The target was a glutaredoxin domain-containing protein from Stentor coeruleus.

Target sequence: MGCQYSGYNNNDEIQTNISEPLIDIIKCQFEEYKVLVYSKSDCEDSQKVKQIFRQNDITFEYFEVDNMNEGPQLLVILQKITSRKNPPFVFIKGKFYGSSKEVKNGFASGELSKALLN

Starting nanobody, numbered sequentially: EVQLVESGGGLVQAGGSLRLSCAASGSLFGVRIMGWYRQAPGKQRVVVASIFGNGAPVYSNSVKGRFTISRDNAKNTVYLQMNSLKPEDTAVYYCWLWKLGGGDYWGQGTQVTVSS

Predicted complex (target, then binder):
């Protein structure tokens, strides 16, 4: 319910056996899309990010980690590389931009538009 | 266990093409992602391309537009079509897969040599 990752059993063995080749591929995935959102389907913050992008005609792709078979492993990888606990995780041009707070603030300041152009 | 057998490597002139194949066998339940890595002499093994179970491909920037990955799920085989080859593509190419609950599995590698 909301943005916390729940209902999945994070096995300690899975966390300790994070695949480095899989991390490499996920990082390449960030570079494949200009704007990429890792979200959760019933997360208010994830919806706010999507809404900002849609209202401003910003093309983006998203993956809902709670609807993916690899979701729990992917979440652990995302937490490791971003140092954030919960969705959304927003990547712009292959670089971690932030969560809903950073997107909201970046839109208001004009920083988001500069990130999309560079 | 899982076994991966690569084929299709060889010597080719710059600008040429090669097609790599990798056949997977053994305990394949839970295979989610298959792909290709390469290791040039004196360098670390790096990602080339991968393909998710839904058919979505991922490419490194160095091969994007020149290489195409595809997957035949009925044959448990992944392919790498390599076009417009360059001398810097010279490497041992390793098939790789990731299996839910099992982790990473690697092939023995196939040599690709691109001469000018």
């Amino acid at each position: 319910m909301g943005c916390q990752y729940s209902g999945y059993n994070n096995n300690d063995e899975i966390q300790t056996n994070i695949s480095e080749p899989l991390i490499d591929i996920i990082k390449c995935q960030f570079e494949e899309y200009k704007v990429l959102v890792y979200s959760k389907s019933d997360c208010e913050d994830s919806q706010k990010v999507k809404q900002i992008f849609r209202q401003n005609d910003i093309t983006f792709e998203y993956f809902e980690v709670d609807n993916m078979n690899e979701g729990p492993q992917l979440l652990v990888i995302l937490q490791k590389i971003t140092s954030r606990k919960n969705p959304p995780f927003v990547f712009i041009k292959g670089k971690f931009y932030g969560s809903s707070k950073e997107v909201k603030n970046g839109f208001a300041s004009g920083e988001l538009s500069k990130a999309l152009l560079n | 266990e899982v076994q991966l057998v690569e084929s299709g490597g060889g010597l080719v002139q710059a600008g040429g093409s090669l097609r790599l194949s990798c056949a997977a066998s053994g305990s394949l339940f839970g295979v989610r992602i298959m792909g290709w890595y390469r290791q040039a002499p004196g360098k670390q093994r790096v990602v080339v391309a991968s393909i998710f179970g839904n058919g979505a491909p991922v490419y490194s920037n160095s091969v994007k537009g020149r290489f195409t990955i595809s997957r035949d799920n009925a044959k448990n085989t992944v392919y790498l079509q390599m076009n417009s080859l360059k001398p810097e593509d010279t490497a041992v190419y390793y098939c790789w897969l990731w299996k839910l609950g099992g982790g990473d599995y690697w092939g023995q590698g196939t040599q690709v040599t691109v001469s000018s």

All structures and binding effects described here were predicted by computation, not measured in a laboratory.

The first candidate, changing the binder's serine 50 to leucine in CDR2, was predicted to bind more weakly than the parent sequence. Neither could be placed reliably on the target, so no contacts explained the difference.

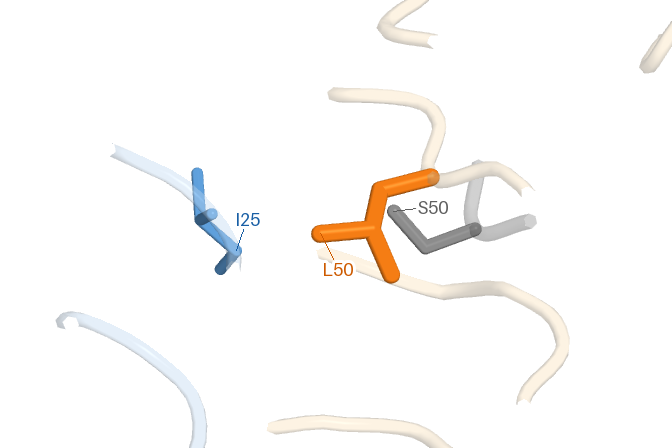
Serine 50 to leucine near target Ile25, with the old side chain gray, the new one orange and the target blue. Each close-up shows one of several predicted models, with close polar atoms joined by dashes; the discussion ignores those that don't recur across predictions.

With serine 50 to asparagine, predicted affinity decreased. This side chain was polar like serine, though larger, and the binding position remained uncertain.

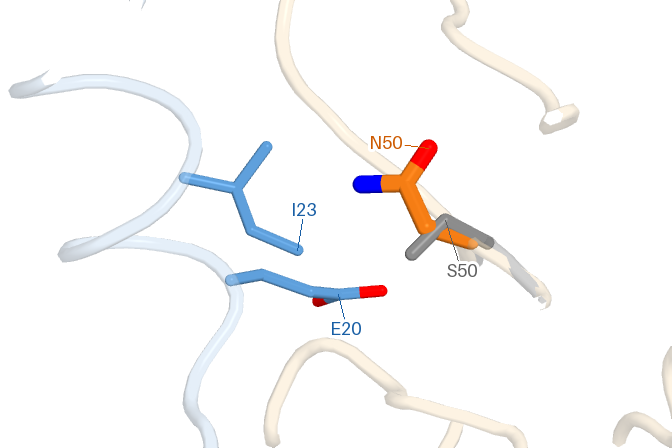
Serine 50 to asparagine, overlaid near target Glu20 and Ile23.

Changing serine 50 to glutamine left the parent sequence the better predicted binder. The longer amide also gave no dependable model of the complex.

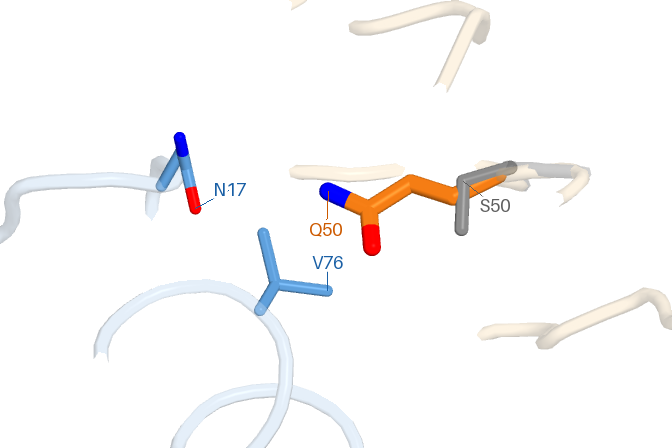
Serine 50 to glutamine, overlaid near target Asn17 and Val76.

The aspartate 104 to phenylalanine variant, in CDR3, was a weaker predicted binder. Trading a negative charge for an aromatic ring left the interface unresolved.

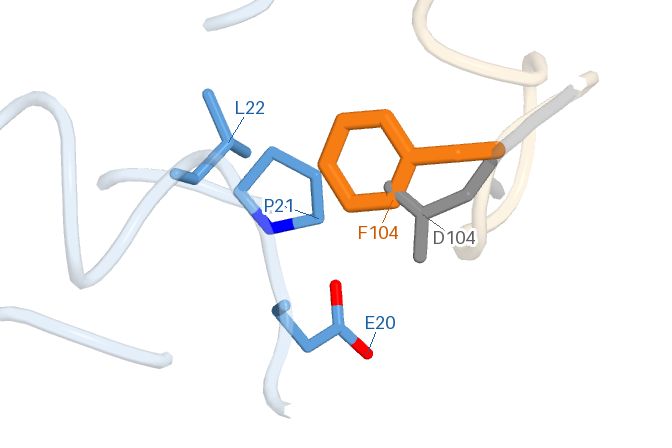
Aspartate 104 to phenylalanine, overlaid near target Glu20, Pro21 and Leu22.

With serine 50 to aspartate and tyrosine 59 to phenylalanine, both in CDR2, computed affinity fell. The pair added a charge and removed the ring's hydroxyl, but without trustworthy contacts neither could be blamed.

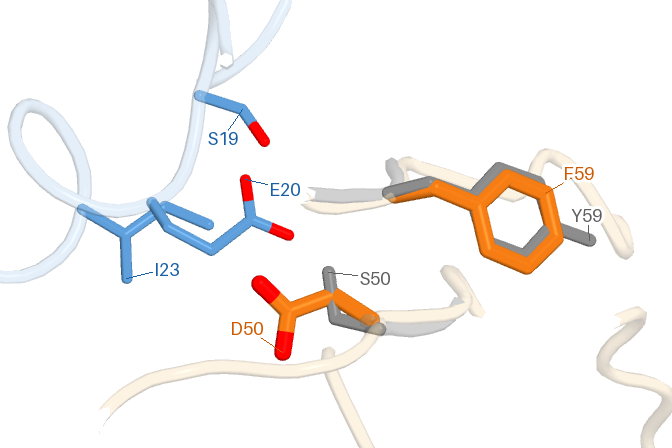
Serine 50 to aspartate and tyrosine 59 to phenylalanine, overlaid near target Ser19, Glu20 and Ile23.

Mutating phenylalanine 52 to proline in CDR2 left the parent sequence ahead in predicted binding. Proline restricts the backbone, though the uncertain placement could not show whether that mattered.

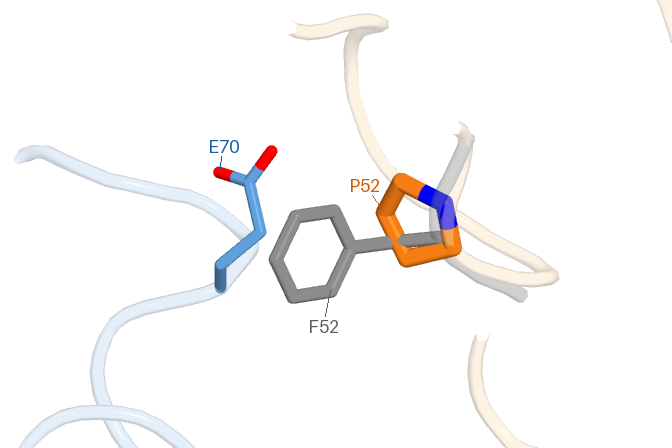
Phenylalanine 52 to proline, overlaid near target Glu70.

The valine 58 to glutamine candidate, also in CDR2, was expected to bind more weakly. A polar side chain replaced a compact hydrophobic one, again with no settled interface to interpret.

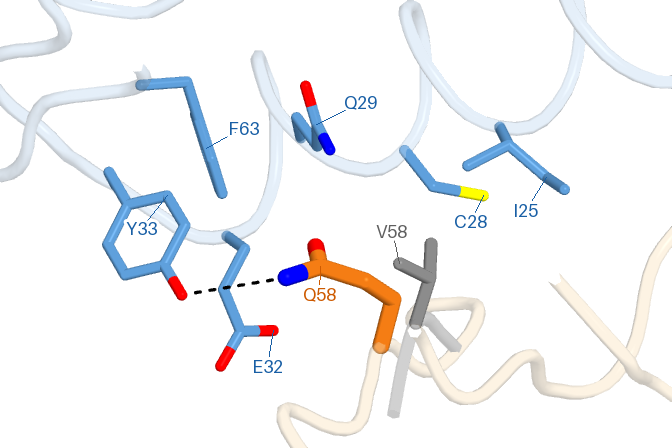
Valine 58 to glutamine near target Ile25, Cys28 and Gln29.

With isoleucine 33 to alanine in CDR1, predicted affinity rose greatly. The nanobody now took a well-defined position, with Ala33 resting against target Glu70 and hydrogen bonding to it through the backbone. The bulkier isoleucine had probably obstructed this close approach. This candidate became the parent sequence.

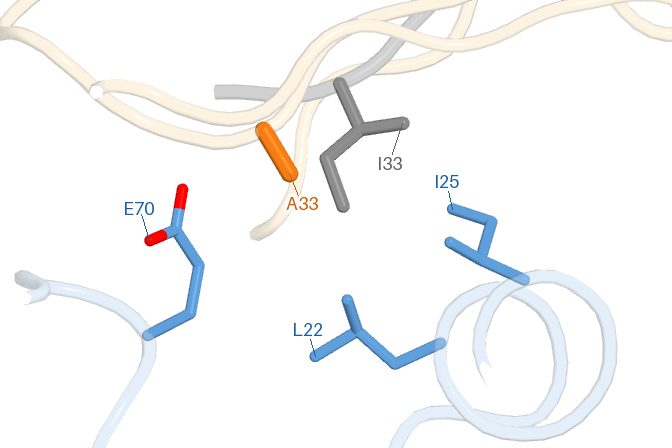
Isoleucine 33 to alanine near target Leu22, Ile25 and Glu70.

Combining phenylalanine 52 to glutamine with tryptophan 96 to methionine, in CDR3, left the parent sequence far ahead in predicted binding. Phe52 had lain against target Ile25, Gln29, Met68, Glu70 and Leu74, while Trp96 covered target Pro21, Leu22 and Ile25. Without both rings, the binding position became uncertain again. Lost hydrophobic packing was a plausible cause, though the mutations' shares could not be separated.

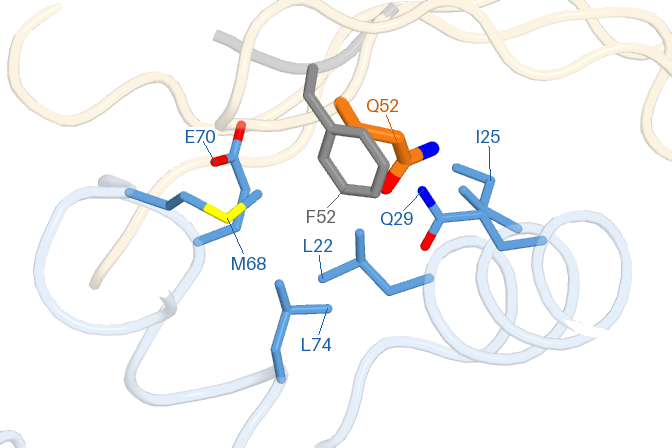
Phenylalanine 52 to glutamine, overlaid on the earlier complex near target Ile25, Met68 and Glu70.

The candidate with valine 31 to glutamine in CDR1 and glycine 53 to serine in CDR2 was a stronger predicted binder. Gln31 kept valine's backbone hydrogen bond to target Asn69. Ser53 kept glycine's backbone bond to target Glu70, touched Asn69, and added hydrogen bonds to Glu70 and the Asn69 backbone. Binder Asn54 also met target Met68, while binder Val47 and Asp104 lost contacts with target Asp24 and Pro21, respectively. The new hydroxyl offered a likely explanation, but was never tested alone. Both mutations were carried forward.

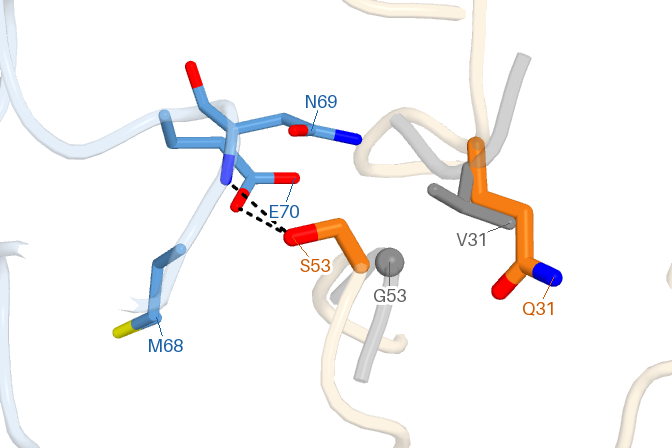
Valine 31 to glutamine and glycine 53 to serine near target Met68, Asn69 and Glu70.

With arginine 32 to asparagine in CDR1, modelled affinity increased. Arginine had only grazed target Glu70, and asparagine only grazed target Asn69, so the benefit may have been indirect. In CDR3, Leu100 gained contact with target Pro72, and Asp104 with target Ser19 and Pro21. Meanwhile binder Ala33 lost its bond to Glu70, Phe52 its contact with target Leu22, and Ser53 its packing against Asn69. The mutation was kept.

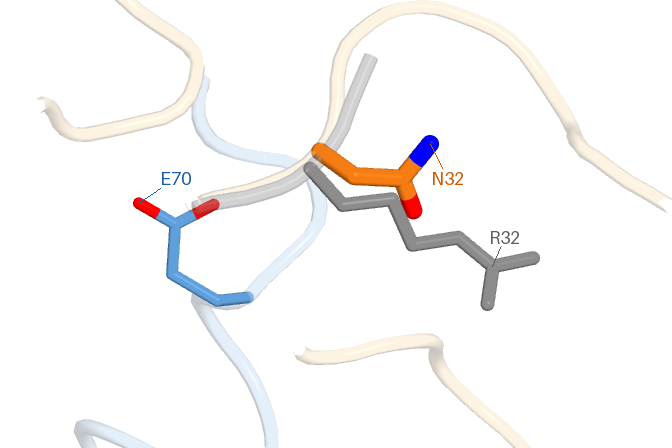
Arginine 32 to asparagine near target Glu70.

Changing phenylalanine 52 to threonine produced a candidate predicted to outperform the parent sequence. Of the ring's broad contacts, threonine retained only target Met68. In the framework, Tyr37 switched its hydrogen bond from the target's Pro21 backbone to Asp24, and Asn61 gained one to target Glu31. The smaller residue may have let the binder settle better along the target helix, outweighing the lost packing. This became the parent sequence.

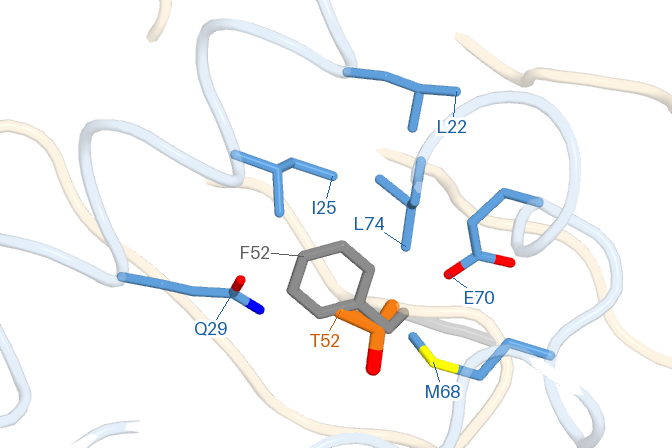
Phenylalanine 52 to threonine near target Ile25, Met68 and Glu70.

The variant with threonine 52 to isoleucine and proline 57 to leucine, both in CDR2, was a weaker predicted binder. Ile52 reached target Ile25 and Phe63 as well as Met68, while position 57 made no lasting contact before or after. Binder Tyr37 returned from target Asp24 to the Pro21 backbone. Extra hydrophobic contact was evidently not enough, although losing proline's rigidity could also have mattered.

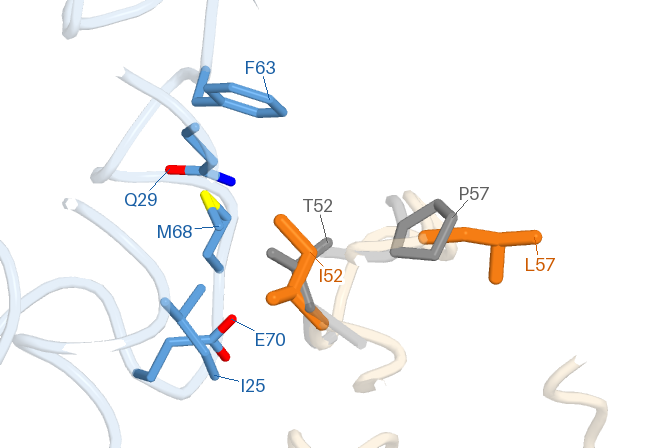
Threonine 52 to isoleucine and proline 57 to leucine near target Ile25, Phe63 and Met68.

With alanine 56 to phenylalanine in CDR2 and tryptophan 98 to threonine in CDR3, predicted affinity dropped sharply. Position 56 touched target Phe63 either way. Trp98 had pressed against target Leu22, Glu70 and Gln73, whereas threonine merely brushed these and Ser19. Binder Trp96 also lost target Leu22, and binder Leu100 lost target Pro72. Removing the large ring seemed the likelier cause, though it was not isolated.

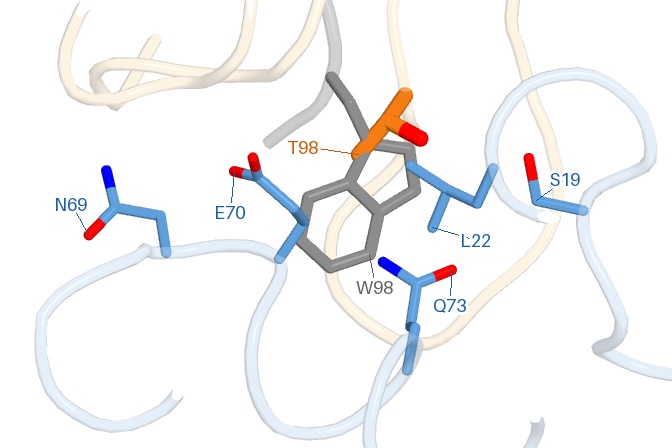
Tryptophan 98 to threonine near target Leu22, Glu70 and Gln73.

Mutating glycine 30 to leucine in CDR1 roughly matched the parent sequence in predicted binding. Leucine lay against target Asn69, which glycine had scarcely reached, but a hydrophobic group probably had little to gain from that polar residue. It was not kept.

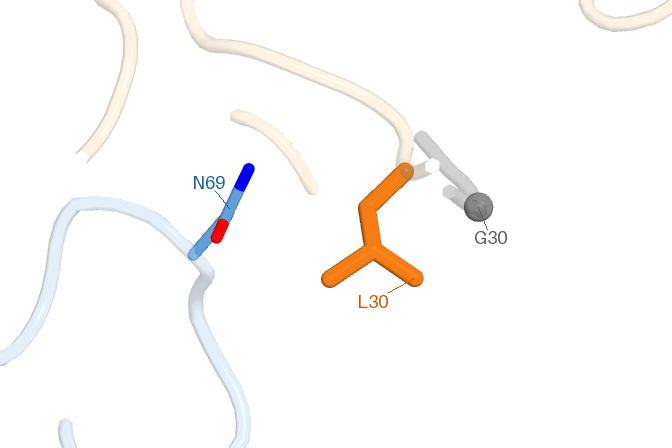
Glycine 30 to leucine near target Asn69.

The candidate with alanine 33 to leucine and valine 58 to phenylalanine was predicted to bind far more weakly. Leu33 added target Leu22 to its Glu70 contact, and Phe58 added target Glu32 to valine's Ile25, Cys28 and Gln29. Binder Asn54 gained a bond to the target's Asn67 backbone, and binder Tyr37 shifted to the Pro21 backbone. However, the framework lost its hydrogen bonds to target Asp24 and Glu31, along with Val47's packing against Asp24. Added bulk at either position may have displaced the binder, consistent with the earlier gain from shrinking residue 33.

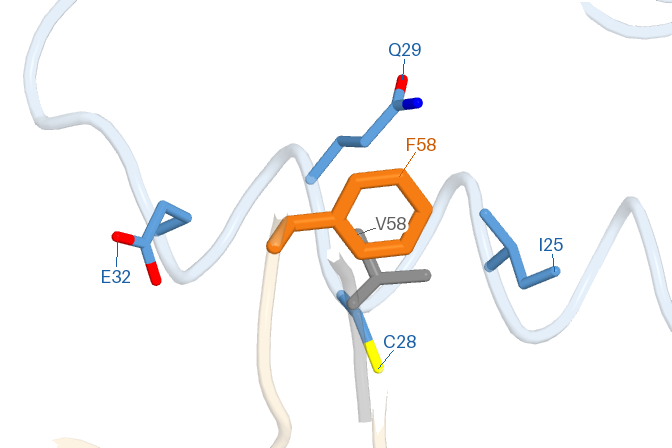
Valine 58 to phenylalanine near target Ile25, Cys28, Gln29 and Glu32.

With glycine 30 to alanine, computed affinity was essentially maintained. The faint contact with target Asn69 disappeared, suggesting again that this position contributed little. Glycine stayed.

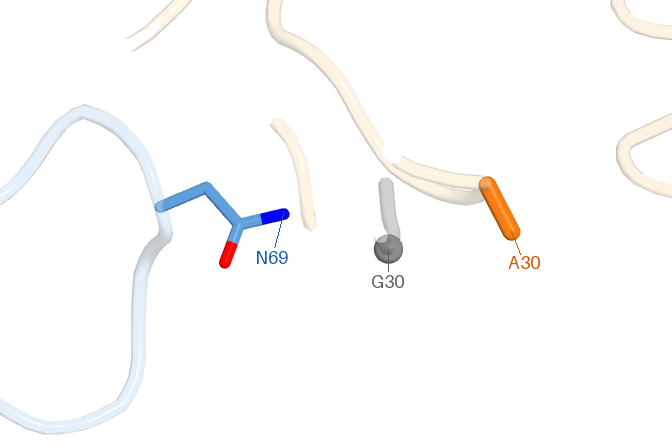
Glycine 30 to alanine near target Asn69.

Changing asparagine 54 to tryptophan in CDR2 left the parent sequence the better predicted binder. Asparagine had touched only target Met68, while tryptophan also spread over Tyr62, Phe63 and Glu64. Yet binder Val58 lost target Ile25, and binder Tyr37 gained a bond to the target's Pro21 backbone, suggesting that accommodating the ring shifted the binder unfavorably.

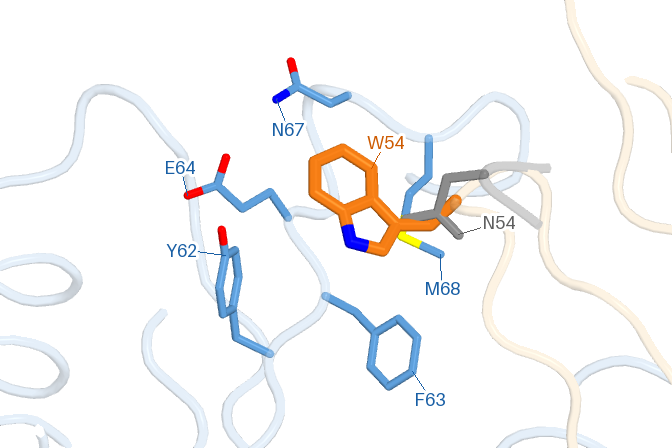
Asparagine 54 to tryptophan near target Tyr62, Phe63, Glu64 and Met68.

The variant with phenylalanine 29 to serine and glutamine 31 to valine, both in CDR1, was a much weaker predicted binder. Both positions lost their backbone hydrogen bonds to target Asn69 and made no other stable contact. Valine had supported that bond earlier, so Phe29 may have been holding the loop in shape, though it was not tested alone.

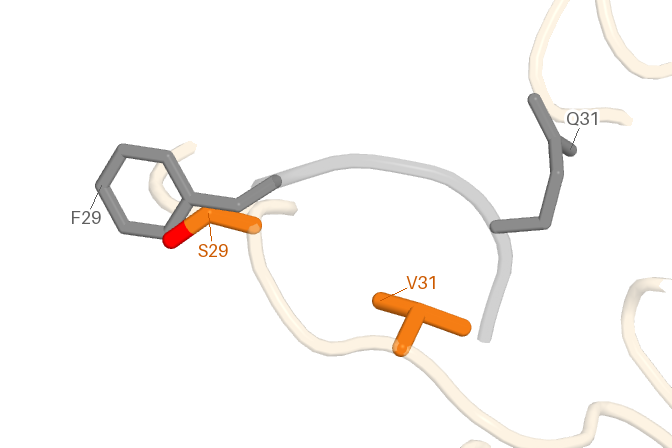
Phenylalanine 29 to serine and glutamine 31 to valine, overlaid with no target residue close enough to draw.

The best design carried valine 31 to glutamine, arginine 32 to asparagine, isoleucine 33 to alanine, phenylalanine 52 to threonine and glycine 53 to serine. It had a well-defined modelled interface and was predicted to bind far better than the starting nanobody.

Final sequence: EVQLVESGGGLVQAGGSLRLSCAASGSLFGQNAMGWYRQAPGKQRVVVASITSNGAPVYSNSVKGRFTISRDNAKNTVYLQMNSLKPEDTAVYYCWLWKLGGGDYWGQGTQVTVSS

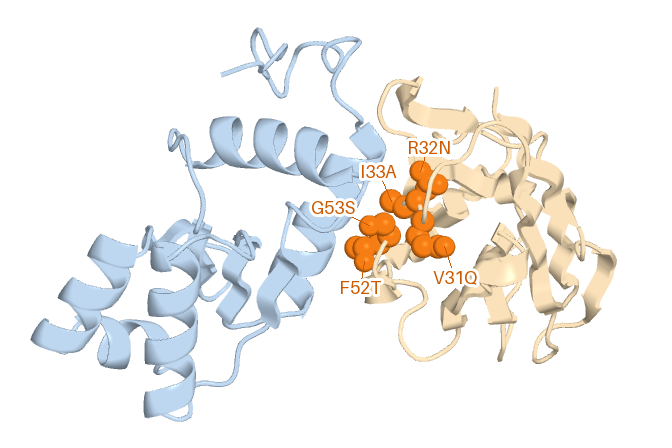
The final complex, with the target pale blue, the binder pale orange and the mutated side chains as orange spheres.

Overall, the predictions favored small binder residues beside the target's Met68 to Glu70 loop: alanine at 33, threonine at 52 and a hydrogen-bonding serine at 53, with the backbone of Phe29 and Gln31 holding target Asn69. They favored asparagine over arginine at 32, and keeping the large rings of Trp96 and Trp98 over target Pro21, Leu22, Ile25 and Gln73, with compact Val58 against target Ile25, Cys28 and Gln29. Polar framework residues complemented the acidic helix, with binder Tyr37 bonding to Asp24, Asn61 to Glu31, and Lys64 forming a salt bridge with Glu32.

The predictions argued against combinations that removed either CDR3 tryptophan or Phe29, and against added bulk at binder position 54 or at 33 and 58 together. Extra contact often failed to improve predicted binding when it came at the expense of the existing fit.